# Editing a nanobody against LptB

The target is the lipopolysaccharide export system ATP-binding protein LptB.

Target sequence: MSAPNPVLRSDGISMSFGSFNVLSDISVSVGTGEIVGVLGPNGAGKTTFMNLLTGALAPTAGRVELLGRDVTRLDTAGRCHLGLGRTHQVPRPFLGMTVFENVLVAVTQGRDVPAADPIATAWDVLDQTGLAEVANRRGETLGLLDRKRLELSRALATDPKVLLLDEIGGGLTDVEGDALVALILKIHDRGVTIIWIEHIMRLLMQTCTRLICMAEGRVLADGEPKDVVESEAVQVAYFGAAA

Starting nanobody, numbered sequentially along the chain: EVQLVESGGGLVQPGGSLRLSCAASGFTFDEDIPYWVRQAPGKGLEWVATILSSSGSTYYVDSVKGRFTISRDNAKKSLYLQMNSLRAEDTAVYYCARYAFYTDSSGNVLGRSAYRGQGTLVTVSS

Folding the sequences together gives this model.
């Protein structure tokens, strides 16, 4: 039987464009305190699944629940205000702003109930993500890892209960990837439930408490990361391990 | 020494307008983030509005959007809050606030300070 009340649940989510089925019957329940990795090759449907969870797309069938509420018809802003955060590339106009200002805007504009002290809140976010020293630098001057930290900072500023990480590990060296992993674990330790969508297995194996592998719009496996990785379906799909 | 002095509060009927001013000395507006907060009777501090130094963009708490306008005049070292269509729930002490940074030669933040004035009372009642 399922765990206690999930913080985020998809129930039979499907997505079609005309006769082309991108996702078929995706049911996933995420509990408090999980770090759920979602792994899959390009074309697996990960981006469409992310868009259905966040409200960027409406599903052809099925429903989405957030904190026990049916949010299937809510748009992205509505789900964000209810506690569903997602990382995004920093928009071009925001790269000309300072790091602090980037976060302050998210604190003031990304919450249903504004923070009582948005300035102090923005600093707390920057302390969490390790950007306090560079708070007065423009976003455009940041190196790649610090840009990823800024993406995380902007998402955290909306005060999420559930945080969706959208392939945030791309382009990083192994050392930079290790730094990103440490930061994500620190965020999780502060009580944020995390769903991390990636195609880079190493990053997910360092963080997840649960791994879901997708291919061709379906869930191949869902369970303990070691068991999922060792399954034949995953080995064939991701490692080319043929008989 | 940094000083912030608010003025322009008073008694006004619902639907009326007030313009709050904040005179600053001891630092430049170009290196700070000015904002307004308020405290209604028996309640905690509530952020009202911010104007960003880098872009001039303005942001407001939802309850005042469309009614309040924050602005600044760097030549006069002044911050303003134009309050229109006032409601009873806008009754509060309004504080001008600034947030300033100190940096090293590499541009890294060494320290930060928050400043807040004494406040000016706005009462909205019939």
């Amino acid at each position: 039987m399922s765990a206690p009340n999930p913080v985020l649940r998809s129930d039979g989510i499907s997505m079609s464009f005309g006769s082309f089925n991108v996702l078929s019957d995706i049911s996933v329940s995420v509990g408090t305190g999980e770090i759920v990795g979602v792994l899959g090759p390009n074309g697996a449907g990960k981006t469409t699944f992310m868009n259905l969870l966040t409200g960027a797309l409406a599903p052809t069938a099925g429903r989405v629940e957030l904190l026990g509420r049916d949010v299937t018809r809510l748009d992205t802003a509505g789900r964000c205000h209810l506690g569903l955060g997602r990382t995004h590339q920093v928009p071009r106009p925001f790269l000309g702003m300072t790091v602090f200002e980037n976060v302050l805007v998210a604190v003031t504009q990304g919450r249903d109930v504004p923070a009582a002290d948005p300035i102090a809140t923005a600093w707390d976010v920057l302390d969490q993500t390790g950007l306090a020293e560079v708070a007065n630098r423009r976003g455009e001057t940041l190196g790649l890892l610090d840009r990823k930290r800024l993406e995380l900072s902007r998402a955290l500023a909306t005060d999420p209960k559930v945080l969706l990480l959208d392939e945030i590990g791309g382009g990083l060296t192994d050392v930079e990837g290790d730094a990103l992993v440490a930061l994500i674990l620190k965020i999780h330790d502060r009580g944020v439930t995390i769903i991390w969508i990636e195609h880079i297995m190493r990053l997910l194996m360092q963080t997840c408490t649960r791994l879901i592998c997708m291919a061709e719009g379906r869930v191949l496996a869902d369970g303990e990361p070691k068991d999922v990785v060792e399954s034949e379906a995953v080995q064939v799909a991701y490692f080319g391990a043929a008989a | 020494e940094v000083q912030l002095v608010e003025s322009g509060g008073g008694l006004v009927q619902p639907g009326g307008s007030l313009r709050l001013s904040c005179a600053a000395s001891g630092f430049t507006f170009d290196e700070d983030i000015p904002y307004w907060v308020r405290q209604a009777p028996g309640k905690g501090l509530e952020w009202v509005a911010t104007i960003l130094s880098s872009s001039g963009s303005t942001y407001y708490v939802d309850s005042v959007k469309g009614r309040f306008t924050i602005s600044r005049d760097n030549a006069k070292k002044s911050l303003y809050l134009q309050m229109n269509s006032l409601r009873a729930e806008d009754t509060a002490v309004y504080y001008c606030a600034r947030y300033a940074f100190y940096t090293d030669s590499s541009g890294n933040v060494l320290g930060r300070s928050a400043y807040r004035g004494q406040g000016t009372l706005v009462t909205v009642s019939s």

All structures and binding effects here are computed predictions, with no experimental measurements behind them.

## Y35W/L52P

The binder's Tyr35, in CDR1, rests against target Ile119, and its Leu52, in CDR2, against target Glu101. With tryptophan and proline in their places, predicted binding is much weaker, and the starting design remains the incumbent, the best so far.

The variant cannot be placed reliably on the target. Proline may distort CDR2, or tryptophan may crowd Ile119.

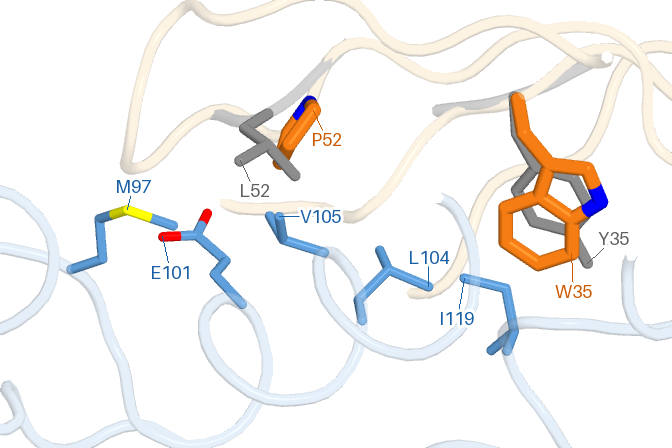
Y35W/L52P laid onto the incumbent's pose near target Glu101 and Ile119, with old side chains gray, new ones orange and target residues blue. Dashes in these pictures mark polar contacts in a single prediction; the text counts only contacts that most of the models share.

## Y99R/S106F

In CDR3, Tyr99 touches target Ile119 and Trp123 and hydrogen-bonds to the latter, while Ser106 makes a backbone hydrogen bond with target Arg137. The modelled interface deteriorates sharply, and both edits are dropped.

No dependable pose emerges. A plausible cause is that arginine brings a charge onto a largely nonpolar patch, though Phe106 may contribute.

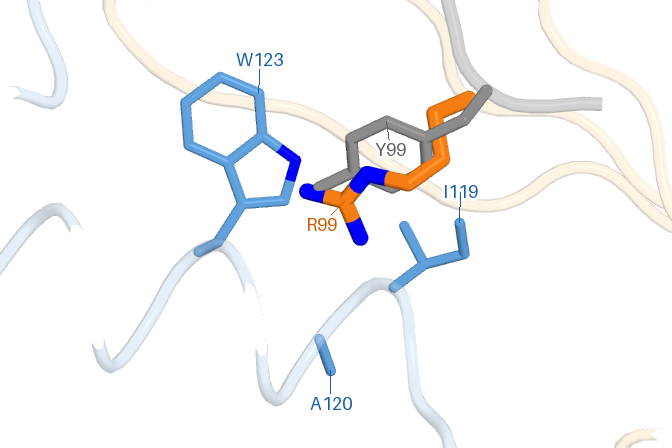
Y99R laid onto the incumbent's pose, beside target Ile119, Ala120 and Trp123.

## N108L/R112K

Further along CDR3, Asn108 hydrogen-bonds to target Arg137, and Arg112 lies against target Trp123 while forming a salt bridge with Asp127. The pair is predicted to be harmless but no improvement, so the incumbent stands.

Leu108 now touches target Glu133, and Lys112 keeps only Trp123. Binder Ile33 and Leu52 gain contacts with target Glu101 and Met97, respectively. The extra packing may offset the lost polar bonds.

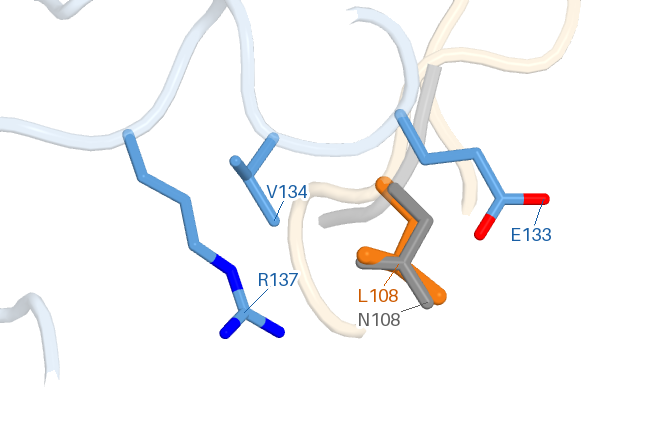
N108L with target Glu133, Val134 and Arg137.

## Y59R/F101S

These edits remove aromatic rings: CDR2's Tyr59 lies on target Val105 and Gln109, and CDR3's Phe101 on target Trp123 and Asn136. The change is expected to hurt badly and is discarded.

The variant's placement is uncertain. Losing broad packing surfaces probably matters, but the two edits' effects cannot be separated.

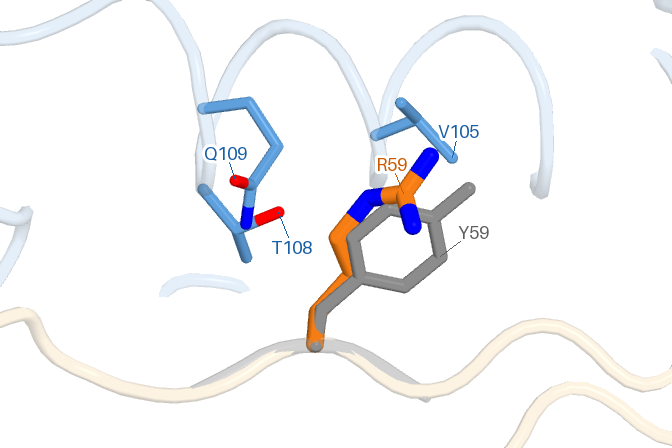
Y59R laid onto the incumbent's pose, near target Val105, Thr108 and Gln109.

## I33M/S106T

Ile33 in CDR1 contacts target Phe100, and binder Ser106 has its backbone bond to target Arg137. Predicted binding is essentially unchanged, and neither edit is kept.

Met33 still meets Phe100, as suits another hydrophobic side chain. Thr106 has no lasting contact, which suggests that the bond to Arg137 is dispensable.

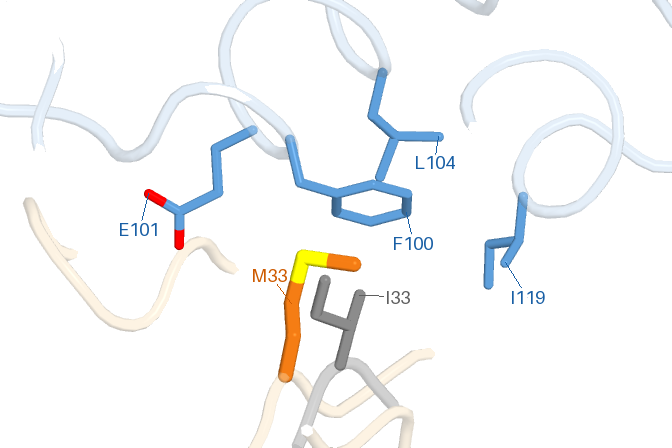
I33M among target Phe100, Glu101, Leu104 and Ile119.

## S54H/R112V

Ser54 in CDR2 hydrogen-bonds to target Glu101, while binder Arg112 engages target Trp123 and Asp127. Predicted binding is weaker, so the incumbent stays.

The new contacts cannot be read with confidence. Histidine may fit poorly where serine sat, and valine cannot form a salt bridge or match the reach of arginine or lysine.

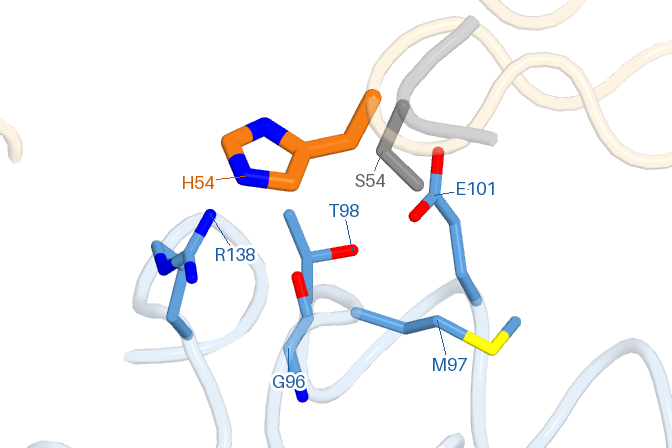
S54H near target Thr98, Glu101 and Arg138.

## Y35R/S106D

Charges replace binder Tyr35, which touches target Ile119, and binder Ser106, which bonds to target Arg137. The modelled interface is about as good as before, and the edits are not carried forward.

Arg35 retains Ile119 and adds a salt bridge to target Asp117, whereas Asp106 only grazes Arg137. In CDR2, Thr50 and Leu52 gain packing, and the hydrogen bond to target Glu101 passes from Ser54 to Ser55. A new salt bridge need not bring a net gain.

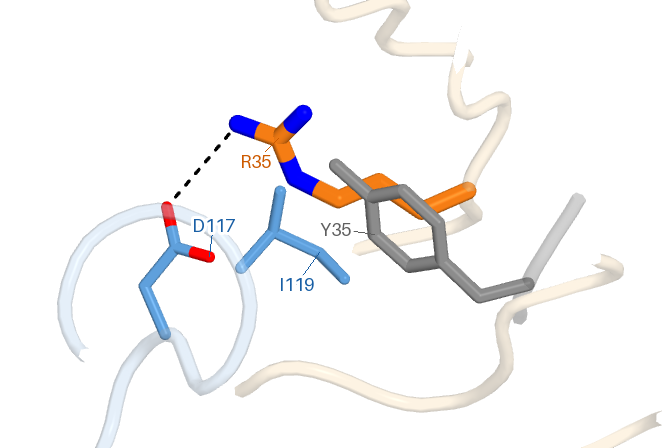
Y35R with target Asp117 and Ile119.

## Y102R/A114Q

Neither Tyr102 nor Ala114, both in CDR3, has a persistent contact with the target. Replacing them is predicted to be helpful, and this variant becomes the incumbent.

Gln114 hydrogen-bonds to target Asp117, Arg102 finds no steady partner, and binder Asn108 loses its bond to target Arg137. Glutamine's longer, polar side chain may explain the gain, although an indirect effect of Arg102 is also possible.

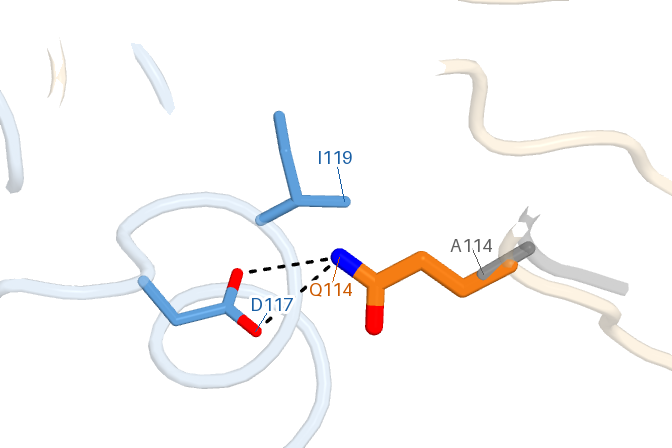
A114Q with target Asp117 and Ile119.

## Y99M

In the new incumbent, binder Tyr99 sits against target Ile119 and Trp123. With methionine as the only edit, the modelled interface improves, and Met99 is kept.

Met99 contacts target Phe100 and Ile119. Binder Leu52 gains target Met97 and binder Phe101 gains target Ala135, although Arg112's salt bridge is lost. A flexible, uncharged chain probably fits this hydrophobic patch better than a rigid ring, a reading consistent with the earlier result for the variant carrying charged Arg99.

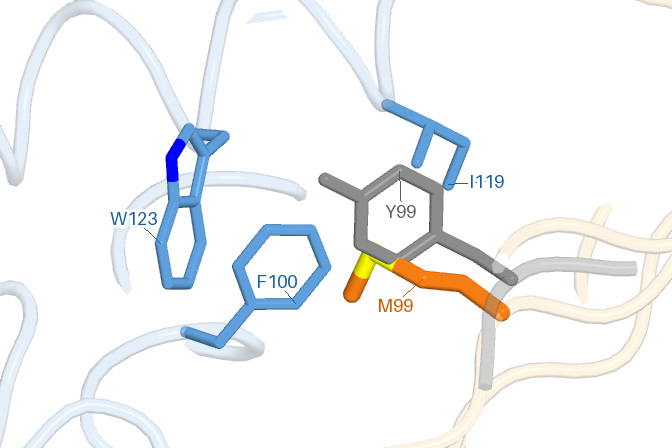
Y99M among target Phe100, Ile119 and Trp123.

## S55T/N108Y

CDR2's Ser55 has no stable partner, and CDR3's Asn108 now leans on target Glu133. Predicted binding is stronger with this pair, so both edits join the incumbent.

Thr55 brushes target Gly96 and Met97, and Tyr108 stays on Glu133. Elsewhere, binder Met99 reaches target Trp123, binder Gln114 meets target Ile119, and Arg112 regains its salt bridge to target Asp127. The benefit may come from a better-seated CDR3, but neither edit can be credited alone.

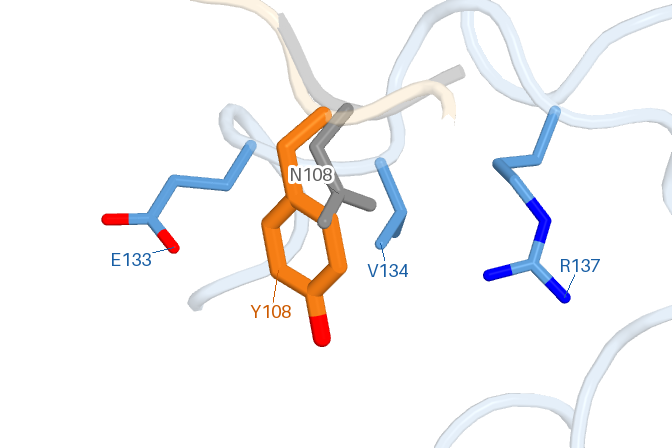
N108Y beside target Glu133, Val134 and Arg137.

## L52G

Binder Leu52 by now spans target Met97, Glu101 and Val105, and glycine removes its side chain. This is predicted to be very harmful, and leucine stays.

Gly52 scarcely reaches Glu101. Other contacts rearrange: some appear, but binder Tyr59, Met99 and Gln114 lose their packing on target Gln109, Phe100 and Ile119, respectively. Leucine likely fills space that steadies the wider interface, and glycine may also loosen the loop.

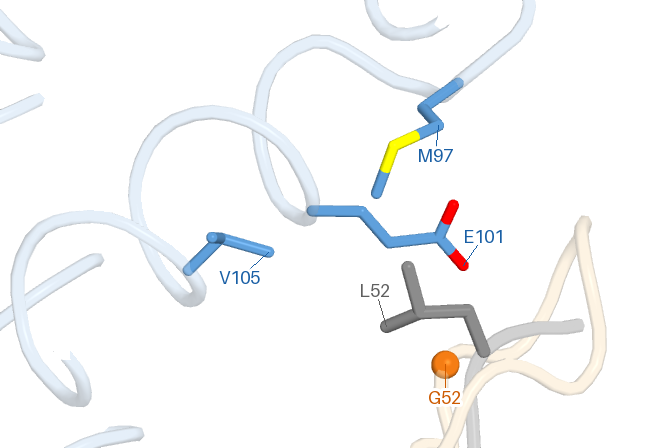
L52G with target Met97, Glu101 and Val105.

## T50L/S54N

In CDR2, Thr50 lightly touches target Leu104, and Ser54 holds target Glu101 through both backbone and side-chain hydrogen bonds. Predicted binding is far weaker, and the variant is set aside.

Leu50 packs against Leu104 and Asn54 preserves the bonds to Glu101, while binder Leu52 loses target Met97. These contacts do not readily explain so large a decline.

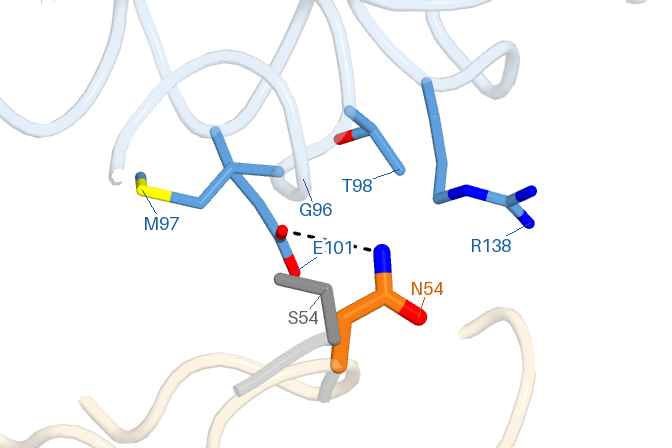
S54N near target Met97, Thr98 and Glu101.

## I33L/T50Q

Binder Ile33 rests on target Phe100, and binder Thr50 just reaches target Leu104. The edits are expected to make little difference, leaving the incumbent in place.

Leu33 keeps Phe100 and adds target Glu101, and Gln50 settles against Leu104. Position 50 apparently has room for a larger residue, which casts suspicion on Asn54 in the previous variant without proving it responsible.

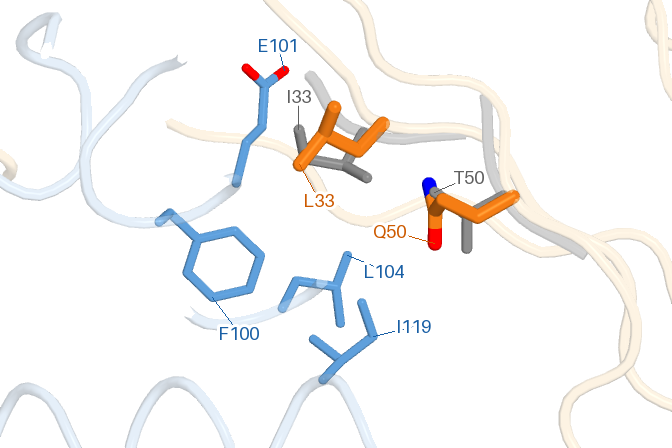
I33L/T50Q with target Phe100, Glu101 and Leu104.

## E31Y/S54E

Glu31 in CDR1 contacts target Asn136, and binder Ser54 is hydrogen-bonded to target Glu101. The modelled interface deteriorates greatly, so neither edit survives.

Tyr31 still touches Asn136. Glu54 lies against target Thr98 and Glu101, keeping the backbone bond but losing the side-chain one. Its greater size and a negative charge next to Glu101 are likely liabilities.

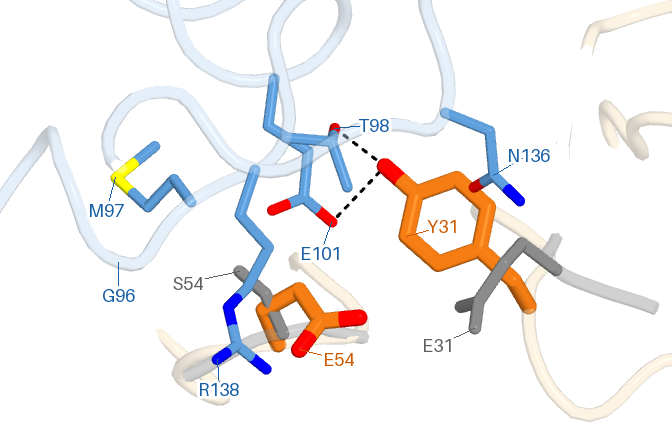
E31Y/S54E near target Thr98, Glu101 and Asn136.

## S54F/Y108N

Phenylalanine replaces binder Ser54, the partner of target Glu101, while binder Tyr108, on target Glu133, reverts to asparagine. Together they are expected to hurt severely, and the incumbent is retained.

Phe54 meets target Thr98 and Arg138 but bonds to Glu101 only through the backbone. Asn108 recovers its bond to target Arg137, while binder Leu52, Met99 and Gln114 each lose packing. The bulky ring may displace CDR2, and the reversion may undo an earlier gain.

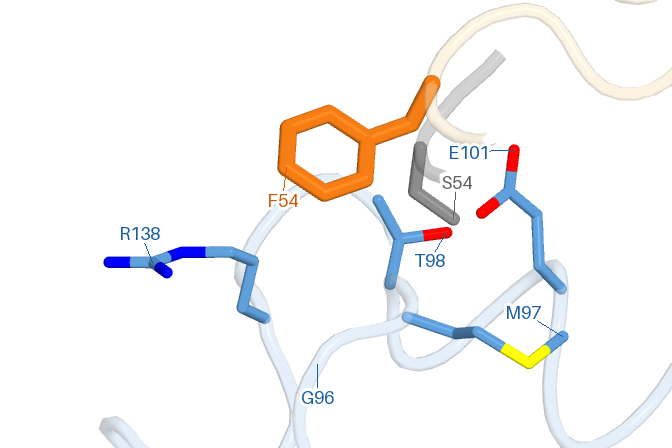
S54F beside target Thr98, Glu101 and Arg138.

## The final design and what LptB wants

The best design carries S55T/Y99M/Y102R/N108Y/A114Q. Its predicted binding is much stronger than the starting nanobody's, and its interface is modelled with confidence.

Final sequence: EVQLVESGGGLVQPGGSLRLSCAASGFTFDEDIPYWVRQAPGKGLEWVATILSSTGSTYYVDSVKGRFTISRDNAKKSLYLQMNSLRAEDTAVYYCARMAFRTDSSGYVLGRSQYRGQGTLVTVSS

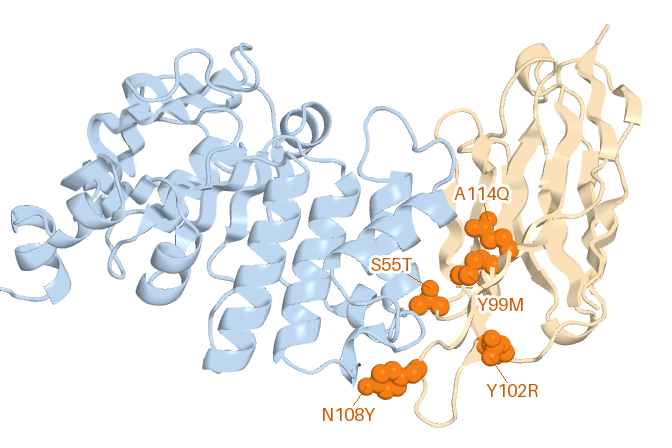
The final complex, with the target pale blue, the binder pale orange and side chains that differ from the start as orange spheres.

The predictions favor hydrophobic cover for target Phe100, Ile119 and Trp123, supplied by binder Ile33, Tyr35, Met99 and Phe101. Single edits give the clearest evidence: flexible methionine is preferred to tyrosine at 99, and leucine's bulk to glycine at 52, beside target Met97 and Val105. Position 33 appears to accept other hydrophobic chains of similar size.

Around this core, they favor a small hydrogen-bonding serine at binder position 54, facing target Glu101, and retain Trp47 and Tyr59 against target Thr108 and Gln109, respectively. In CDR3, the favored design has Tyr108 and the Val109 backbone at target Glu133, long, positive Arg112 across target Trp123 and Asp127, and Gln114 against target Ile119. Hydrogen bonds to target Arg137 seem optional.

The predictions argue against glycine at 52. They also disfavor every variant with a larger residue at 54, proline at 52, arginine at 99, or the rings at 59 and 101 removed, although each of those warnings rests on paired edits.